User: An arginine on one of this target's helices meets both oily and acidic side chains of a 64-residue minibinder. The target is a putative tick transposon protein from Ixodidae, possibly a single domain.

Target: MTMFNEITKHYKLQRRVYSPPHHKLNRAQSVQWRQLQTKSYRNLALLHAMYPEIYATAQCKDCKARASLEHILWECQVLNHSNENAASTDSLRARWLAVLLSSVLDDQLWAIQRAEEAARRQDLLADT

Starting binder: SRKEKLIELFASAKDVDEFYTNLLLYHDEKAEDDNFTEEDEEKLDKEIDEAGEEAYELFLKRVQ

Modelled complex:
């Protein structure tokens, strides 16, 4: 019927929408960039679903809302590092969405650095 | 062979997130060529489809 299976269909949709990693990113940064675009970057909602014996809850460590990727990157008021968007989560969300479509190196570095900080504050990187 | 090496690369992913990411990154690497044509894109898509489908079966057996 179709030449595509669910595996390659999902990958092709993501490829069409999102800018590739900038060539100056190293391999780890390139992996993280694609994970952010696919929403596969480490977060408790994902890890609890995959590994409930290791990650017993999907709740944010500080505010108890579901710790999805969106939550740890821009929705959580307690974990949101800095005053960058203390006035509006809508403004931070808009910045993230624009950045994830960007081919500009500095935008990609911004996203990668912010995601790493968010994950570390959720203890997703500290022990490994 | 090239296909066999690609199957090994894709199947070596630690989880499904890495699996999809590796498919995207392989395409990114090959598509960076300034002379990359529409015909090249079709060939690359076929290469990834064939290797990715076989690799996914191996990947599932290993991680499940």
């Amino acid at each position: 019927m179709t030449m595509f299976n669910e595996i390659t269909k999902h990958y092709k949709l993501q490829r069409r929408v999102y800018s590739p990693p900038h060539h100056k990113l190293n391999r780890a940064q390139s992996v993280q960039w694609r994970q952010l675009q696919t929403k596969s970057y480490r977060n408790l909602a994902l890890l609890h679903a995959m590994y409930p014996e290791i990650y017993a809850t999907a709740q944010c460590k500080d505010c108890k809302a579901r710790a999805s990727l969106e939550h740890i990157l821009w929705e959580c008021q307690v974990l949101n590092h800095s005053n960058e968007n203390a006035a509006s989560t809508d403004s931070l969300r808009a910045r993230w969405l624009a950045v994830l479509l960007s081919s500009v190196l500095d935008d990609q570095l911004w996203a990668i650095q912010r995601a790493e900080e968010a994950a570390r504050r959720q203890d997703l990187l500290a022990d490994t | 062979s090239r296909k066999e090496k690609l199957i090994e690369l894709f199947a070596s992913a630690k989880d499904v997130d890495e699996f999809y990411t590796n498919l995207l990154l392989y395409h990114d690497e090959k598509a960076e060529d300034d002379n990359f044509t529409e015909e090249d894109e079709e060939k690359l898509d076929k290469e990834i489809d064939e290797a990715g489908e076989e690799a996914y079966e191996l990947f599932l057996k290993r991680v499940q």

How do they fit together?

Model: That arginine is Arg34. The binder's second helix lies across it and the target's Ile7 and Tyr11, while its third forms salt bridges with the target's Lys12 and Arg15. All structures and binding effects here are computed, and none has been tested experimentally.

User: In the binder, what about phenylalanine in place of Thr21, tyrosine in place of Leu24 and aspartate in place of Glu41?

Model: This mutant is predicted to be harmful. In the baseline, Thr21 and Leu24 lie against the target's Arg34, and Glu41 pairs with its Arg15. The mutant has no reliable placement; crowding by the rings or aspartate's shorter reach could be responsible.

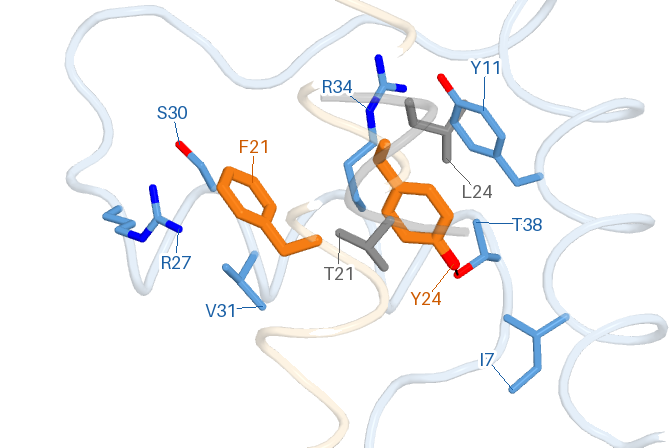
Tyrosine at 24 and phenylalanine at 21 near the target's Tyr11 and Arg34, with old side chains gray, new ones orange and target residues blue. Only one of the repeated predictions is pictured each time, with dashes for its possible hydrogen bonds; only those that persist from model to model count as bonds in the text.

User: Phenylalanine in place of Leu25, with threonine in place of Glu53?

Model: The prediction is very harmful, with the docking left uncertain. Leu25 rests against the target's Val31 and Arg34, whereas Glu53 only grazes its Asn5. The bulky ring is the likelier culprit, though it isn't isolated.

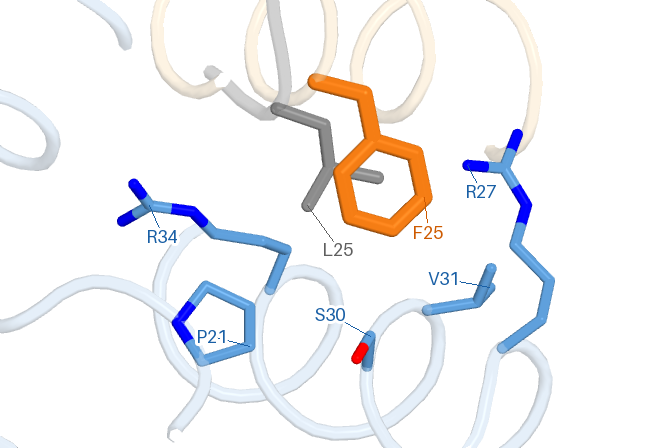
Phenylalanine at 25 near the target's Val31 and Arg34.

User: Arginine in place of Tyr20, valine in place of Asp28 and threonine in place of Asp49?

Model: Together they are predicted to be severely harmful, and no dependable complex emerges. Tyr20 covers the target's Ile7 and His10, while the aspartates pair with its Arg34 and Lys12. Trading acids for added positive charge probably suits this basic surface poorly.

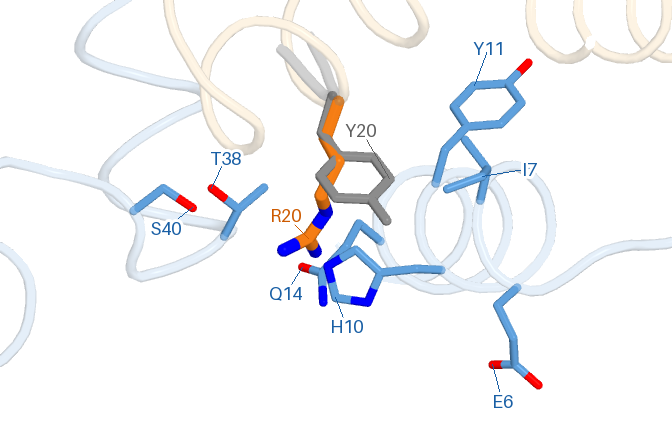
Arginine at 20, overlaid on the baseline pose, near the target's Ile7 and His10.

User: Glutamate in place of Asp17, asparagine in place of Asp28 and glutamate in place of Asp45?

Model: These are predicted to be very harmful. The original residues meet the target's Ser40, Arg34 and Arg15, respectively. The glutamates keep their charge but reach farther, and asparagine is neutral; without a trustworthy structure, their effects can't be separated.

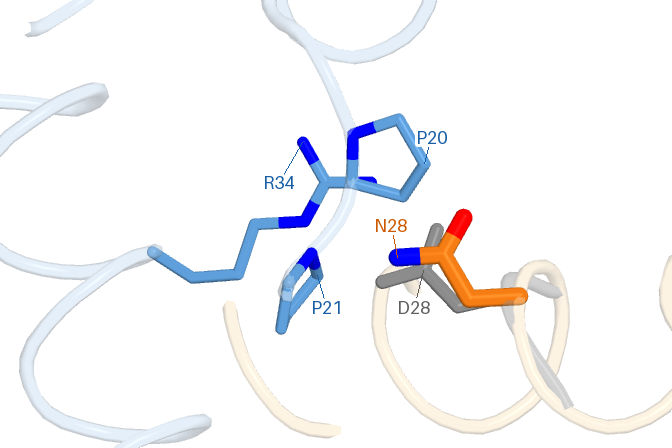
Asparagine at 28, overlaid on the baseline pose, near the target's Pro21 and Arg34.

User: Just valine in place of Leu24?

Model: Even alone, it is predicted to be strongly harmful. Leu24 nestles among the target's Tyr11, Gln14, Arg15 and Arg34. The mutant's placement is uncertain, but shorter valine probably underfills that hollow, and it also favors helices less.

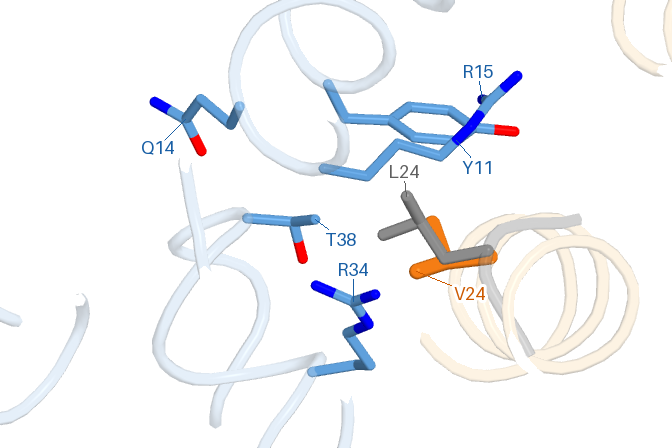
Valine at 24 near the target's Tyr11, Gln14, Arg15 and Arg34.

User: And asparagine in place of Asp28 by itself?

Model: That is predicted to be very harmful, leaving no credible docking. Asp28 touches the target's Pro21 and forms a salt bridge with its Arg34. Asparagine is nearly the same shape, so the charge appears to matter.

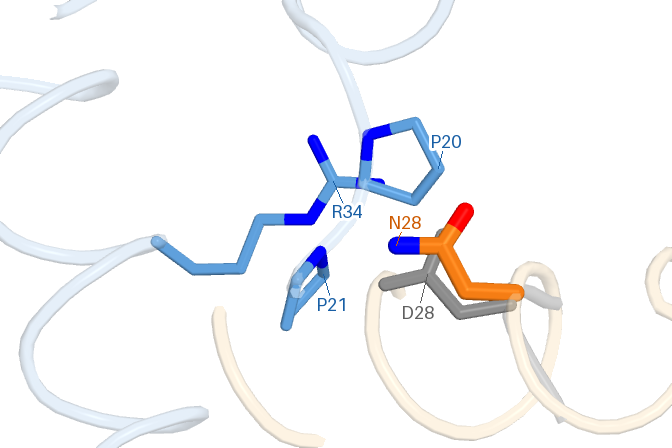
Asparagine at 28, superimposed on the baseline pose, beside the target's Pro20, Pro21 and Arg34.

User: Arginine in place of Leu25, glutamine in place of Asp28 and arginine in place of Glu53?

Model: The combination is predicted to be severely harmful, and its position unresolved. It removes both the leucine and the acid that meet the target's Arg34, and the added arginines may repel this basic surface.

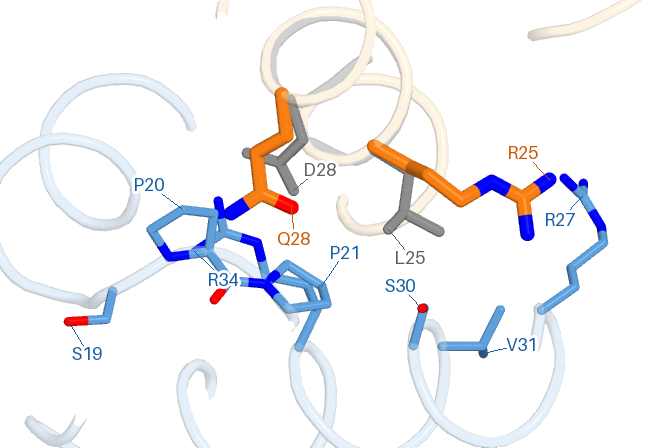
Glutamine at 28 and arginine at 25, overlaid on the baseline pose, near the target's Arg27, Val31 and Arg34.

User: Phenylalanine in place of both Tyr20 and Leu25?

Model: The pair is predicted to be very harmful, with no settled binding mode. Position 20, by the target's Ile7 and His10, loses only a hydroxyl. Position 25, by its Val31, gains the same ring as in an earlier poor mutant, which raises suspicion without proving blame.

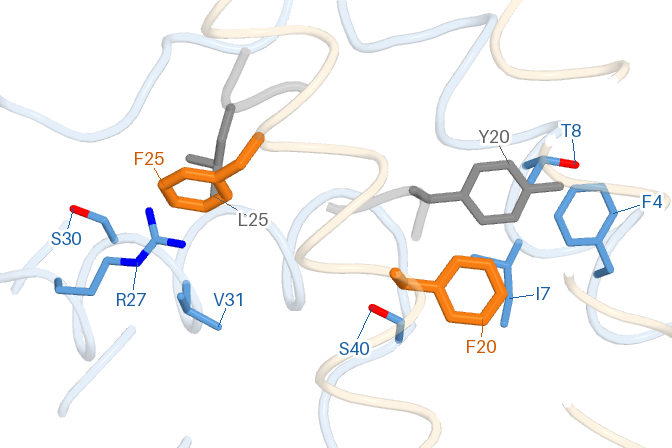
Phenylalanines at 20 and 25, with the target's Ile7, Ser30 and Val31.

User: Isoleucine in place of Tyr20?

Model: This mutation is predicted to be very helpful, and becomes the baseline. Position 20 shifts from the target's Ile7 and His10 to its His10 and Tyr11. The binder's Tyr56 also gains contact with the target's Thr2, including a backbone hydrogen bond. The compact side chain may let the helices seat better.

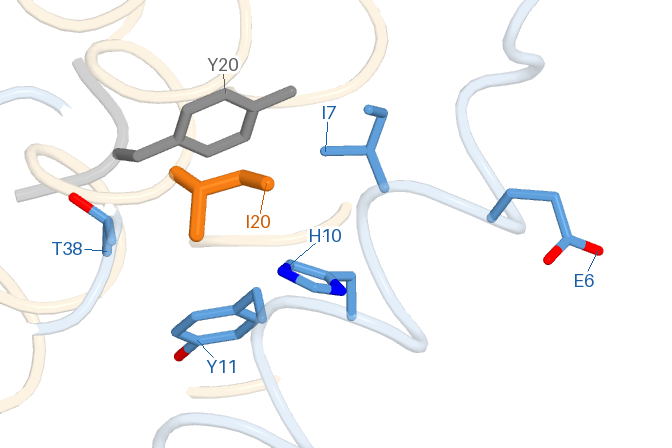
Isoleucine at 20 near the target's Ile7, His10 and Tyr11.

User: Tyrosine back in place of Ile20, with glutamine in place of Asp49?

Model: Here the prediction is harmful. Tyrosine adds the target's Ile7 to its neighbors, but the binder's Tyr56 loses its hydrogen bond. Gln49 touches the target's Thr8 instead of pairing with Lys12. Either mutation could contribute.

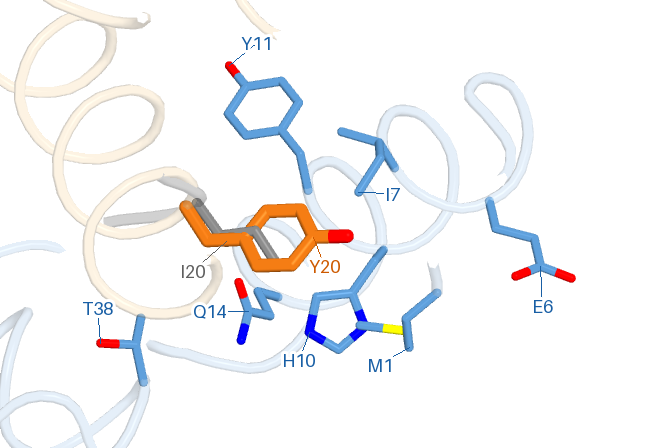
Tyrosine at 20 near the target's Ile7, His10 and Tyr11.

User: Serine in place of Thr21 and leucine in place of Asp45?

Model: They are predicted to be strongly harmful, and the complex becomes uncertain. Baseline Thr21 touches the target's Arg34 and Gln35 and hydrogen-bonds to its Thr38 and Ser40. Serine keeps the hydroxyl but lacks the methyl, while leucine cannot replace Asp45's salt bridge to the target's Arg15.

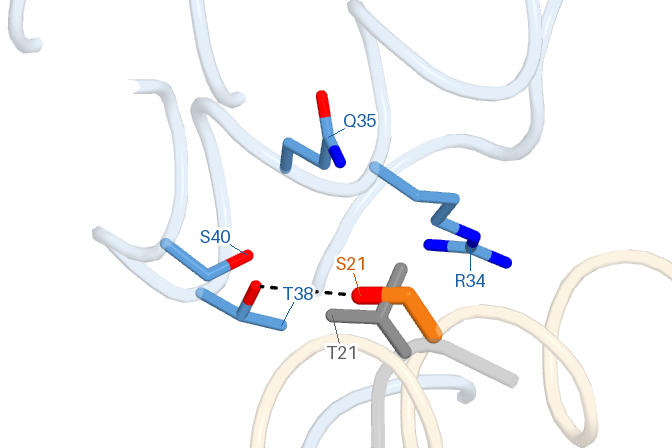
Serine at 21 near the target's Arg34, Gln35, Thr38 and Ser40.

User: Valine in place of Leu23 and glutamate in place of Asp28?

Model: Very harmful, by prediction, with no reliable fit. Valine may fall short of the target's Tyr11, which Leu23 touches, or glutamate may be too long to pair well with its Arg34.

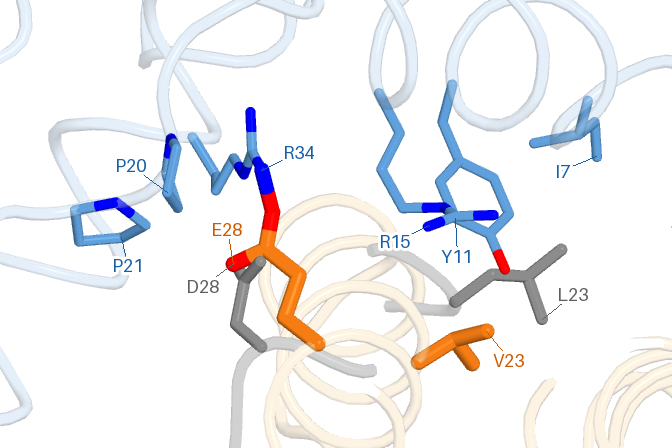
Glutamate at 28 and valine at 23, with the target's Tyr11, Pro21 and Arg34.

User: Asparagine in place of Asp17 and phenylalanine in place of Tyr56?

Model: This pair is predicted to be helpful and joins the baseline. Asp17 touched the target's Ser40; Asn17 hydrogen-bonds to the backbone of its Thr38, as an amide donor can. Phe56 gives up the bond to the target's Thr2 and lies against its nonpolar Met3, Phe4 and Ile7. The binder's Phe19 also reaches Phe4. Neither mutation can take sole credit.

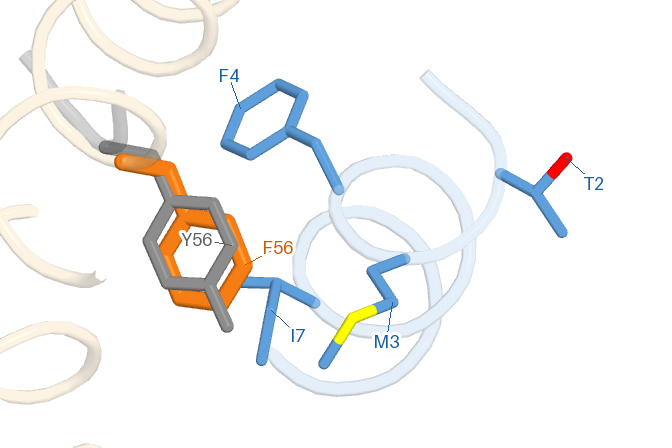
Phenylalanine at 56 near the target's Thr2, Met3, Phe4 and Ile7.

User: Aspartate in place of Glu18, methionine in place of Leu23 and arginine in place of Glu32?

Model: The set is predicted to be helpful, so it all carries forward. Flexible Met23 keeps the target's Tyr11 and adds its Phe4, a plausible source of the gain, since Asp18 and Arg32 only brush the target. The binder's Leu60 gains the target's Met1, while Phe19 loses Phe4 and Asp49 loses its bridge to Lys12.

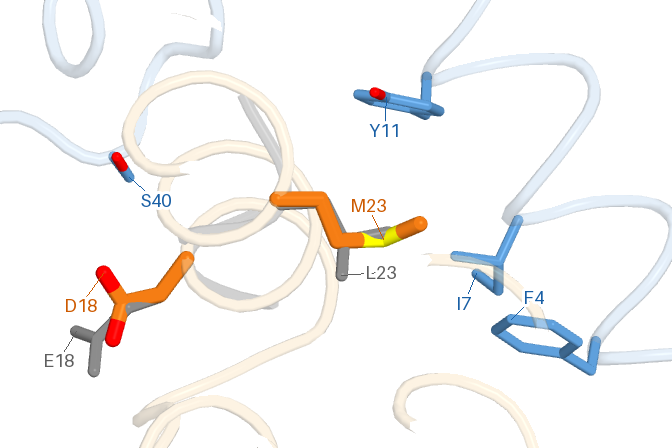
Methionine at 23 and aspartate at 18, with the target's Phe4, Tyr11 and Ser40.

User: Phenylalanine in place of Asn17 and arginine in place of Glu29?

Model: These are predicted to be harmful. Phe17 loses the hydrogen bond to the target's Thr38 and hardly meets that area. Glu29 had no stable contact, but Arg29 lies against the target's Arg27, bringing like charges together. Both could cost something.

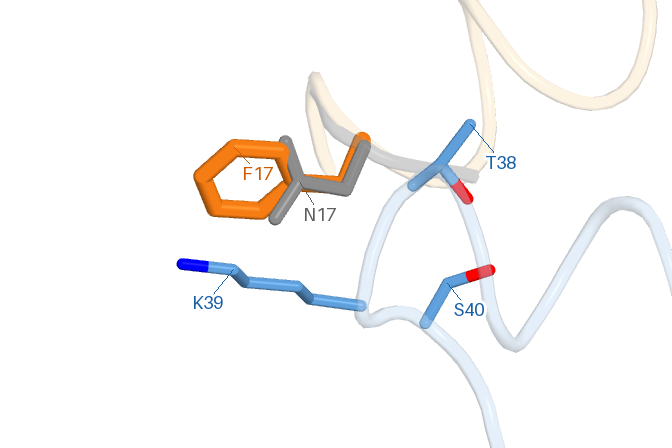
Phenylalanine at 17 near the target's Thr38, Lys39 and Ser40.

User: Valine in place of Thr21?

Model: It is predicted to be harmful. Similarly shaped valine still touches the target's Arg34 and Gln35, but cannot hydrogen-bond to its Thr38 and Ser40, which points to the hydroxyl's value.

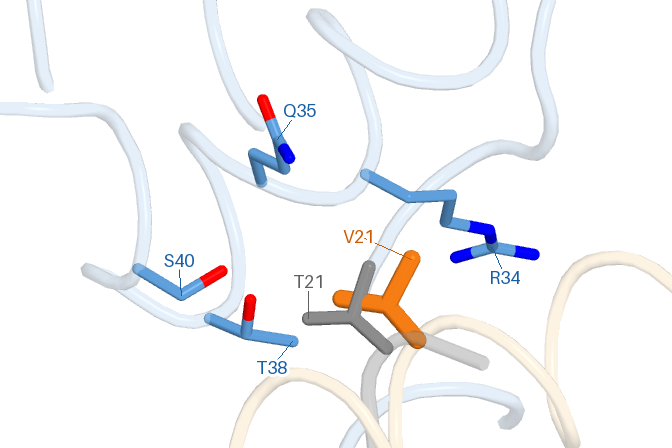
Valine at 21 near the target's Arg34, Gln35, Thr38 and Ser40.

User: Leucine in place of Lys14?

Model: That is predicted to be harmless, with no clear gain, so the baseline stays. This loop position swaps contact with the target's Met50 for its Tyr51, apparently an even trade.

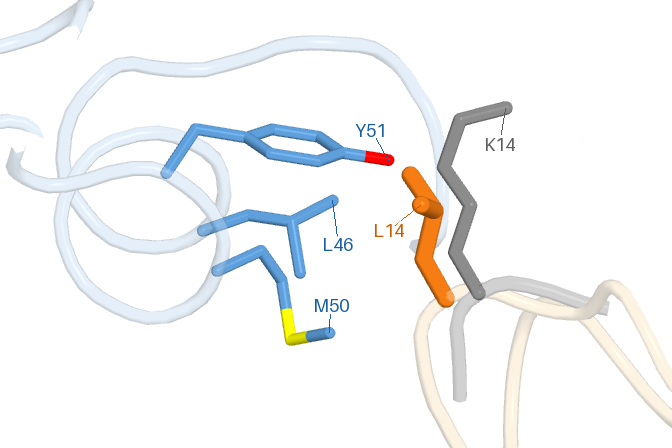
Leucine at 14 near the target's Leu46, Met50 and Tyr51.

User: Lysine in place of Leu60?

Model: The prediction is neutral, and leucine stays. Lysine leaves the target's Met1 and only skims its Thr2, suggesting that this edge contact matters little.

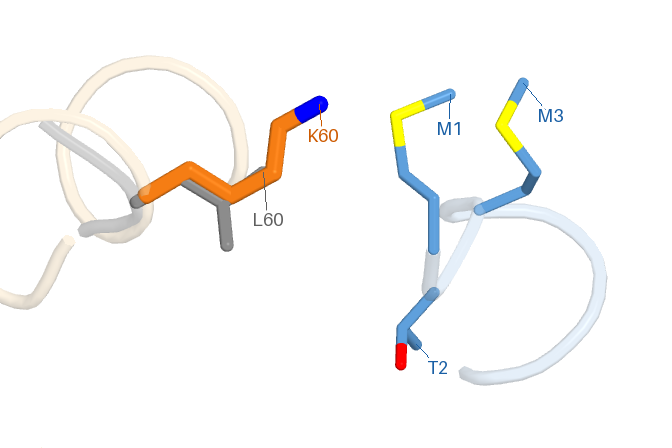
Lysine at 60 near the target's Met1, Thr2 and Met3.

User: Which design comes out best?

Model: The baseline carrying Asn17, Asp18, Ile20, Met23, Arg32 and Phe56, predicted to be far better than the start, with a confidently modeled interface.

Final binder: SRKEKLIELFASAKDVNDFITNMLLYHDEKARDDNFTEEDEEKLDKEIDEAGEEAFELFLKRVQ

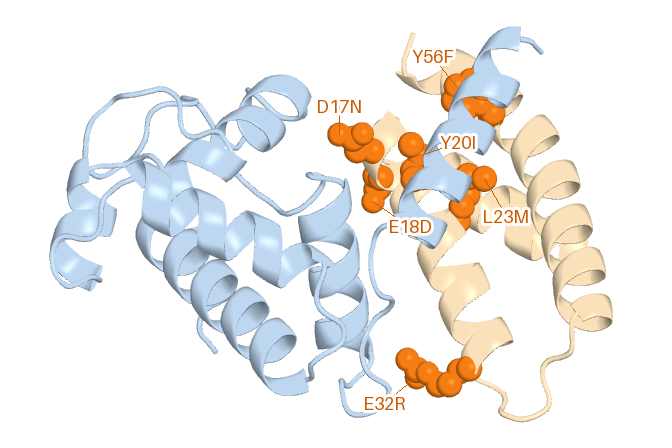
The final complex, target pale blue and binder pale orange, with side chains that differ from the start as orange spheres.

User: What does this target want from a binder?

Model: The predictions favor compact isoleucine at 20 and leucine at 24 against the target's Tyr11, aspartate at 28 for its Arg34, and threonine at 21 for its Thr38 and Ser40. With less certainty, because these changed in groups, they favor asparagine at 17, leucine at 25, methionine at 23 and phenylalanine at 56 near the target's Phe4, and acids at 41 and 45 facing its Arg15. Positions 14 and 60 look tolerant. The predictions argue against shortening Leu24, neutralizing Asp28 or removing Thr21's hydroxyl, and more tentatively against rings at 20 or 25 and positive charge beside the target's Arg27.